Q: A phenylalanine on one of the target's helices sits against the nanobody's CDR1 and CDR3 loops. The target is a DUF3144 domain-containing protein from Pseudoxanthomonas winnipegensis.

Target: MADDTQAPPSIDAPLDPQFFDVVNKFVQLANRQGGIHGSKRTSFAALYGVARYNAHVYLTVEPSPAESRQGFLDYMTGLYRRMLNEHLDILGAERGVDVGASELAAAYAAAQQAEQASRDSQPE

Starting nanobody: QVQLQESGGGLVQAGGSLRLSCVASGRPVSNLANVWFRQAPGKERKFVAAILPTMIFYAESVKGRFTISRDNAKNTVHLQMNSLKPEDTAVYYCHSYDLTTLKHYWGKGTQVTVSS

How do the two meet?

A: Every structure and effect here is computed, not measured, with outcomes based on how a modelled interface scores. That phenylalanine is Phe20, and the binder's Ala33, His95, Tyr97 and His104 surround it. CDR2 meets the target helix bearing Arg82, Glu86 and Ile90. Numbering runs sequentially along each chain, without an antibody scheme. Each design is compared with the template, the best sequence so far.

Q: What does Pro53Leu do in CDR2?

A: It is predicted to weaken binding. The proline rests against the target's Glu86 and Ile90, while the leucine design cannot be placed reliably. The compact, rigid ring may help shape the loop to this helix.

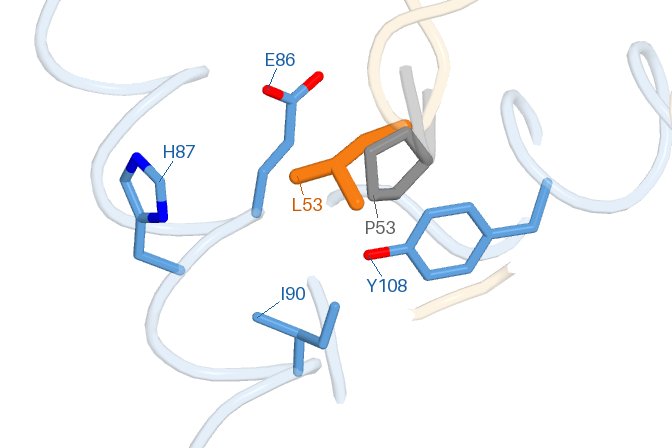
Pro53Leu, with the old side chain gray, the new one orange, and target Glu86, His87, Ile90 and Tyr108 blue. Each close-up shows one of several predicted models, with close polar atoms joined by dashes; the text counts only contacts that most of the models share.

Q: How about Ala33Pro in CDR1 with Thr100Ser in CDR3?

A: The pair scores below the template. Ala33 lies against the target's Phe20 and Thr100 against its Glu94, but the new contacts are uncertain. Proline could distort the backbone, though this design cannot separate the mutations.

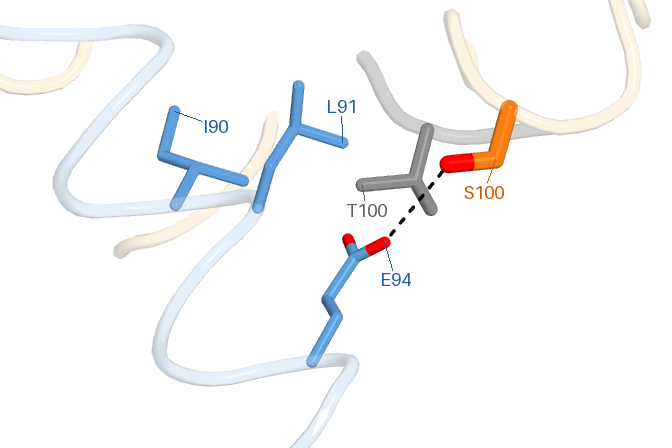
Thr100Ser with target Ile90, Leu91 and Glu94.

Q: And Ala33Asn with Leu99Gln in CDR3?

A: This design is predicted to bind more weakly. The original side chains make nonpolar contacts with the target's Phe20 and Ile90, respectively. Polar amides may suit those surfaces poorly, but no dependable structure emerges to show it.

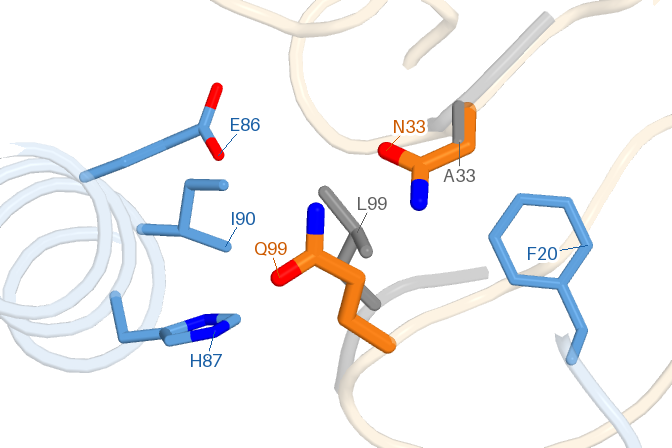
Leu99Gln and Ala33Asn with target Phe20, Glu86, His87 and Ile90.

Q: What happens with Arg27His in CDR1 and Tyr97Asn in CDR3?

A: They probably weaken predicted binding. Arg27 forms a salt bridge with the target's Glu94, while Tyr97 leans on its Phe20 and hydrogen-bonds to its Asn24. Shorter replacements might lose both the charge pairing and the aromatic packing, although their arrangement is unresolved.

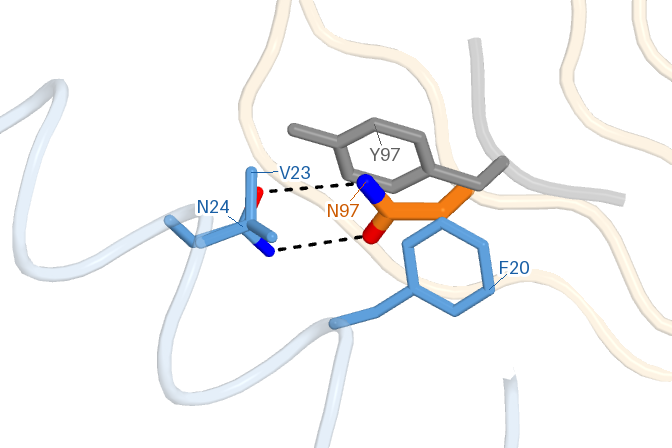
Tyr97Asn with target Phe20, Val23 and Asn24.

Q: What about Ser30Leu in CDR1?

A: It scores about level with the template and is not kept. Serine only grazes the target's Ile90, whereas leucine reaches its Tyr108. Meanwhile the binder's Thr54 loses a hydrogen bond to target Arg82, which may offset the added packing.

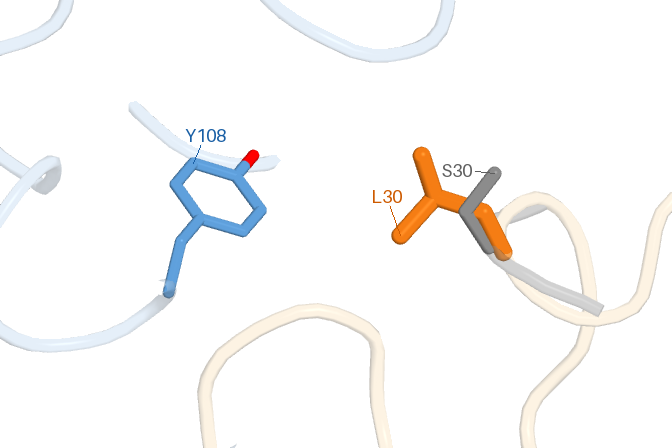
Ser30Leu with target Tyr108.

Q: And Ser30Tyr together with Pro53Met?

A: Predicted binding weakens. Larger side chains replace serine's glancing contact with target Ile90 and proline's fit against Glu86 and Ile90. Crowding is possible, but the binder's placement is too uncertain to tell, and either mutation could be responsible.

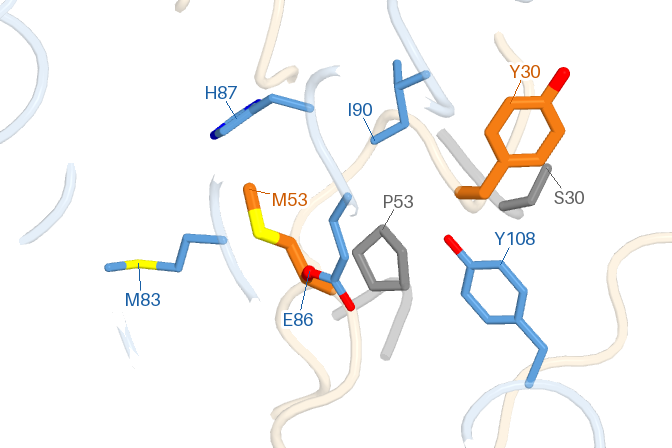
Pro53Met and Ser30Tyr with target Met83, Glu86, His87, Ile90 and Tyr108.

Q: How does Val35Ala in CDR1 fare?

A: It scores below the template. Valine merely brushes the target's Leu15 and Phe20, and the alanine design has no trustworthy pose, so the contacts explain little. Valine might support neighbouring binder side chains.

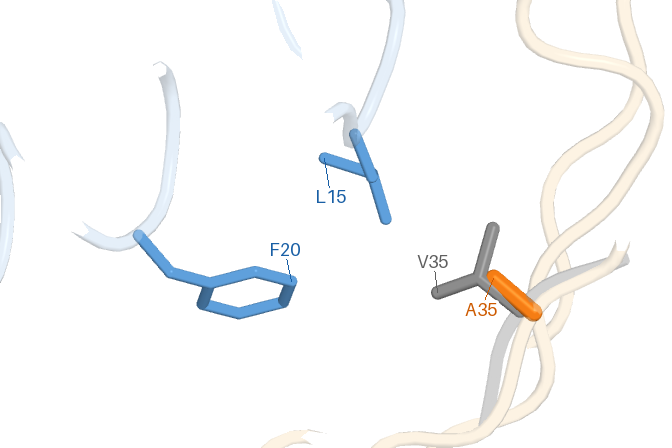
Val35Ala with target Leu15 and Phe20.

Q: What does Thr54Trp do in CDR2?

A: It is predicted to weaken binding. Threonine hydrogen-bonds to the target's Arg82 and Glu86 while nestling against Leu104, Ala107 and Tyr108. Where tryptophan settles is unclear, but it lacks the hydroxyl and is probably too bulky. The starting sequence remains the template.

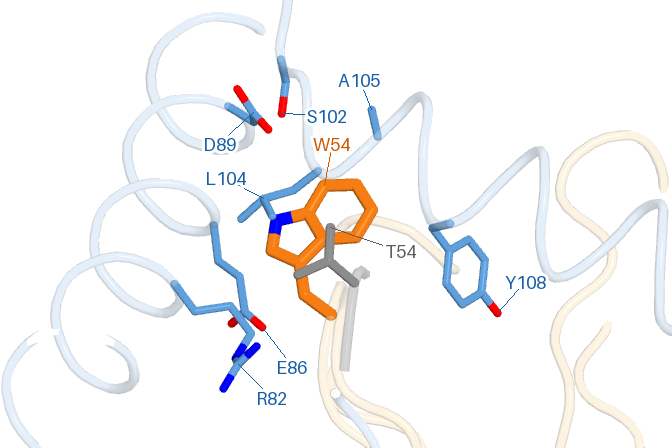
Thr54Trp with target residues including Arg82, Glu86, Leu104 and Tyr108.

Q: What about Thr100Ser with His104Gln, both in CDR3?

A: This design is predicted to bind far more tightly and becomes the template. Serine keeps threonine's contact with target Glu94. Glutamine, like histidine, touches the target's Phe20 and hydrogen-bonds to its Asp21, but no longer meets Pro17. Elsewhere in the binder, His95 also leaves Pro17, Arg45 reaches it, and Lys63 gains a salt bridge to target Asp12.

The flexible amide may let the nanobody seat better, though neither mutation can take sole credit. Since Ser100 is acceptable here, Ala33Pro looks the likelier problem in the earlier pairing.

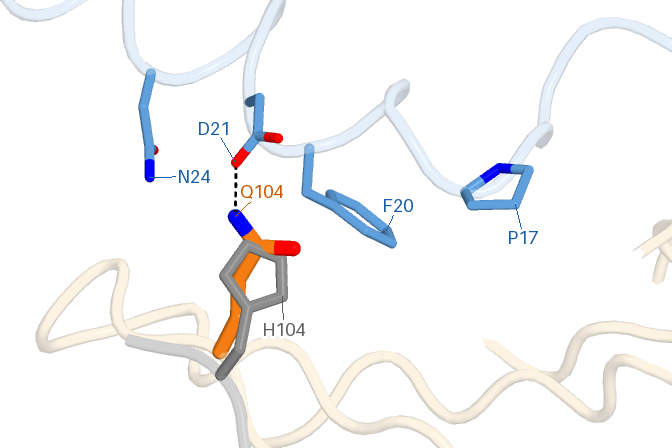
His104Gln with target Pro17, Phe20, Asp21 and Asn24.

Q: On that template, what does Met55Arg do in CDR2?

A: It scores far below the template. Methionine lies along the target's Arg82 without bringing a charge. Arginine gains a salt bridge to target Asp12 but puts positive charge beside Arg82. The binder shifts, losing its Arg19 salt bridge to Glu115, its Phe37 contact with Leu15 and its Thr54 backbone hydrogen bond to Arg82. Repulsion plausibly outweighs the new attraction.

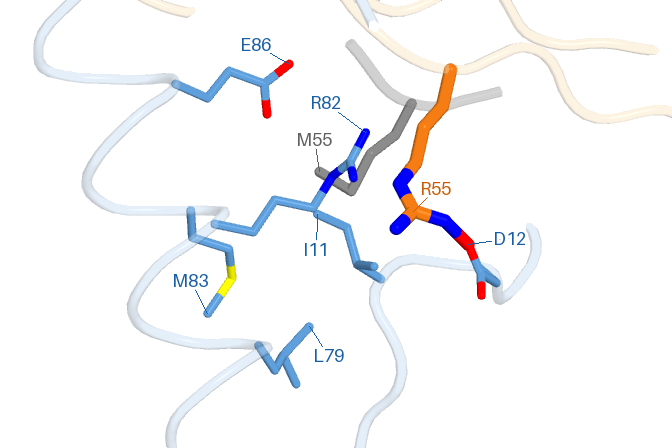
Met55Arg with target residues including Asp12, Arg82, Met83 and Glu86.

Q: And Arg27Leu with Pro53Met?

A: Predicted binding falls sharply. Leu27 has no lasting partner, so the salt bridge to target Glu94 disappears. Met53 keeps proline's contacts and adds target His87, while the binder's Thr54 loses touch with Ala107. Extra packing does not seem to compensate for the lost charge pair, the lost loop rigidity, or both.

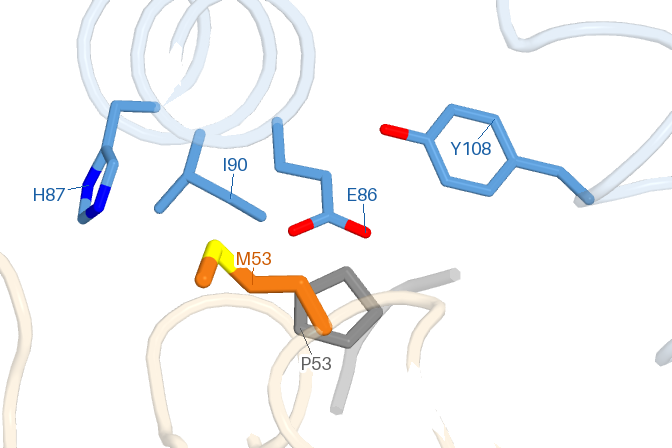
Pro53Met with target Glu86, His87, Ile90 and Tyr108.

Q: What about Pro53Ala alone?

A: It is predicted to bind far more weakly. Alanine still touches the target's Glu86 but not Ile90, and the neighbouring Thr54 loses target Leu104. Since both leucine and alanine score below proline, the ring's shape or backbone restraint probably matters more than size alone.

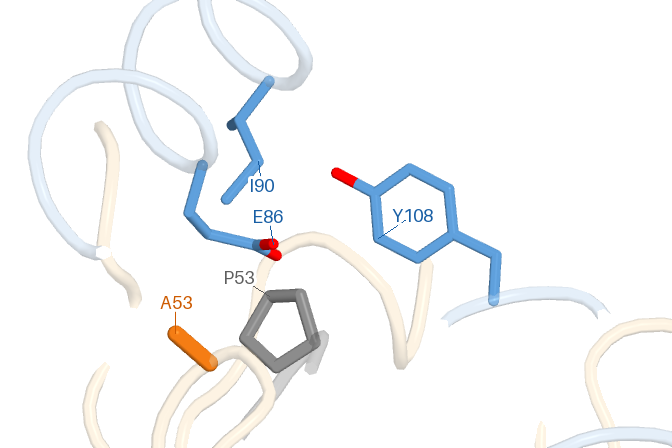
Pro53Ala with target Glu86, Ile90 and Tyr108.

Q: How do Tyr97Ile and Leu99Ile fare in CDR3?

A: Together they score far below the template. Ile99 retains the contact with target Ile90. Ile97 still meets the target's Phe20 but gives up the packing and hydrogen bond with Asn24, and the binder's His95 comes away from Phe20. That points toward the missing tyrosine, which offers both a ring and a hydroxyl, without isolating it.

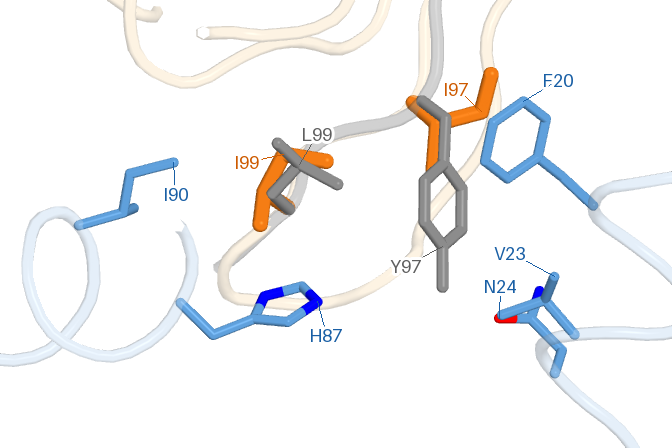
Tyr97Ile and Leu99Ile with target Phe20, Val23, Asn24, His87 and Ile90.

Q: What does Leu52Phe do in CDR2?

A: It is predicted to strengthen binding and joins Ser100 and Gln104 in the template. Leucine only skims the target's Glu86, whereas phenylalanine meets its Phe20, as the binder's Val35 now does more fully. Enclosing that aromatic ring appears to be worth more than the contacts lost, which include binder Pro53 with Ile90 and binder Phe37 with Leu15.

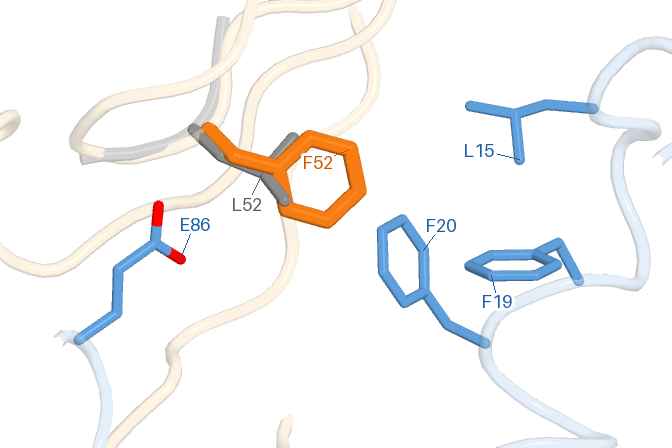
Leu52Phe with target Leu15, Phe19, Phe20 and Glu86.

Q: And Asn34Thr in CDR1?

A: Predicted binding is essentially unchanged, so the template keeps asparagine. Neither side chain makes a persistent contact with the target, which fits a position with little direct role.

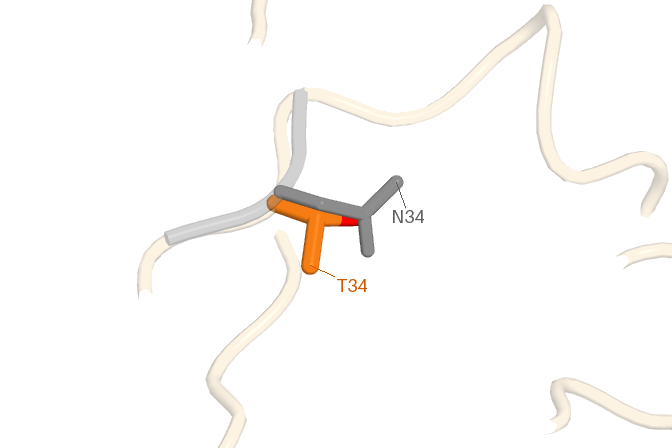
Asn34Thr, with no target residue near enough to draw.

Q: What happens with Phe52Leu and Thr54Ile?

A: The design scores below the template. Leu52 gives up the contact with target Phe20. Ile54 rests against the target's Arg82, Leu104 and Tyr108 but loses threonine's hydrogen bonds, and the framework's Arg19 and Ser69 lose their polar links to target Glu115. Undoing Leu52Phe could explain the decline alone, so isoleucine's share is uncertain.

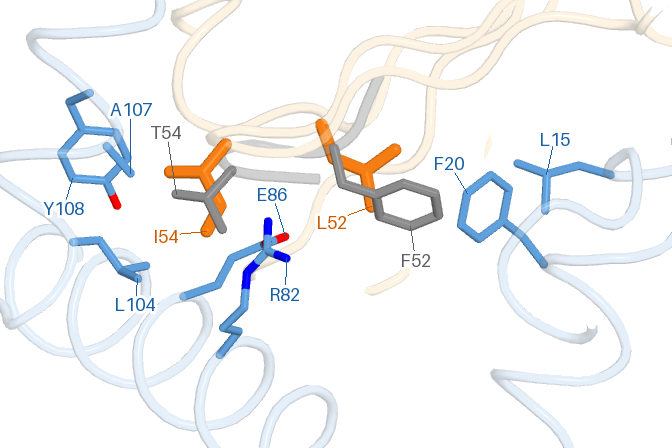
Thr54Ile and Phe52Leu with target residues including Phe20, Arg82, Glu86 and Tyr108.

Q: And Phe52Leu with Gln104Gly?

A: This pair is predicted to weaken binding greatly. Neither new residue holds a stable target contact, so both positions release Phe20, and the hydrogen bond to Asp21 goes too. The drop exceeds the earlier gain from Leu52Phe, suggesting that glutamine contributes in its own right.

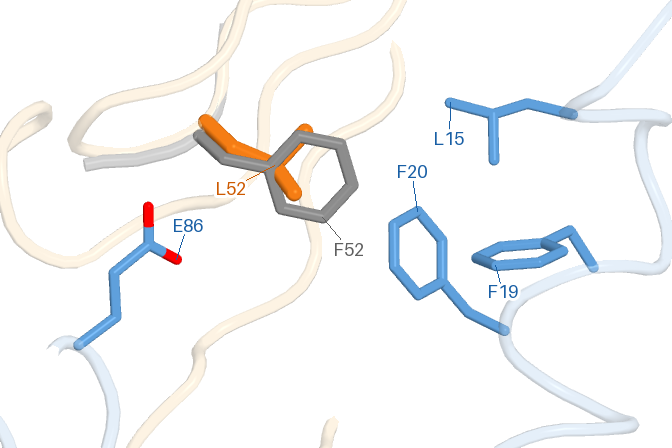
Phe52Leu with target Leu15, Phe19, Phe20 and Glu86.

Q: What about Met55Lys?

A: It scores far below the template. Methionine's partner is the target's Arg82, and the lysine design yields no reliable arrangement. As with arginine here, a positive charge facing another positive charge is the likely difficulty.

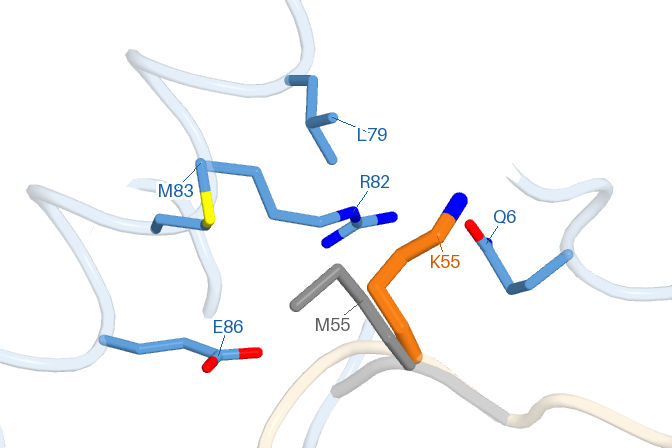
Met55Lys laid onto the template's pose, with target Gln6, Leu79, Arg82, Met83 and Glu86.

Q: Which design comes out best overall?

A: The one carrying Leu52Phe, Thr100Ser and His104Gln. It is predicted to bind far more tightly than the start, with moderate confidence in its modelled interface.

Its sequence: QVQLQESGGGLVQAGGSLRLSCVASGRPVSNLANVWFRQAPGKERKFVAAIFPTMIFYAESVKGRFTISRDNAKNTVHLQMNSLKPEDTAVYYCHSYDLSTLKQYWGKGTQVTVSS

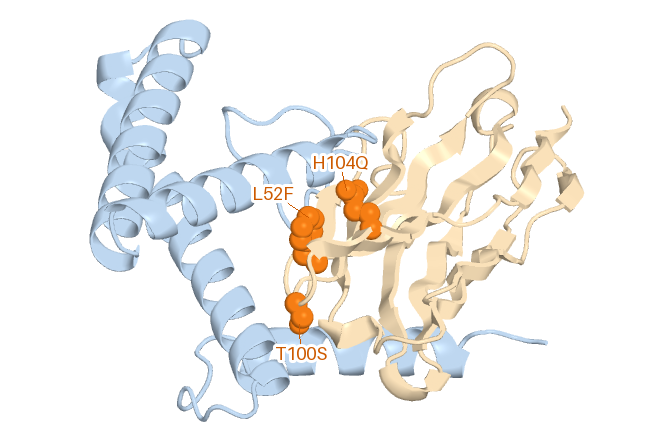
The final complex, with the target pale blue, the binder pale orange and the changed side chains as orange spheres.

Q: So what does this target want from a binder?

A: The predictions favor a close enclosure of the target's Phe20, built from aromatic Phe52 and Tyr97, compact nonpolar Ala33 and Val35, and His95 and Gln104. At its rim they favor side chains that both pack and hydrogen-bond, as Tyr97 does toward target Asn24 and Gln104 toward Asp21.

Against the target's Arg82 and Glu86, they favor a rigid proline at binder position 53, a small hydroxyl-bearing threonine at 54 and an uncharged methionine at 55. Further along that helix, the best design sets Leu99 against target Ile90, and Arg27 and Ser100 against Glu94, although these binder positions change only in paired mutations. Its framework also takes part, with Arg19 and Ser69 engaging target Glu115.

The predictions argue against positive charge at 55, great bulk at 54, replacing Pro53, trimming Val35, or stripping away the side chains around the target's Phe20.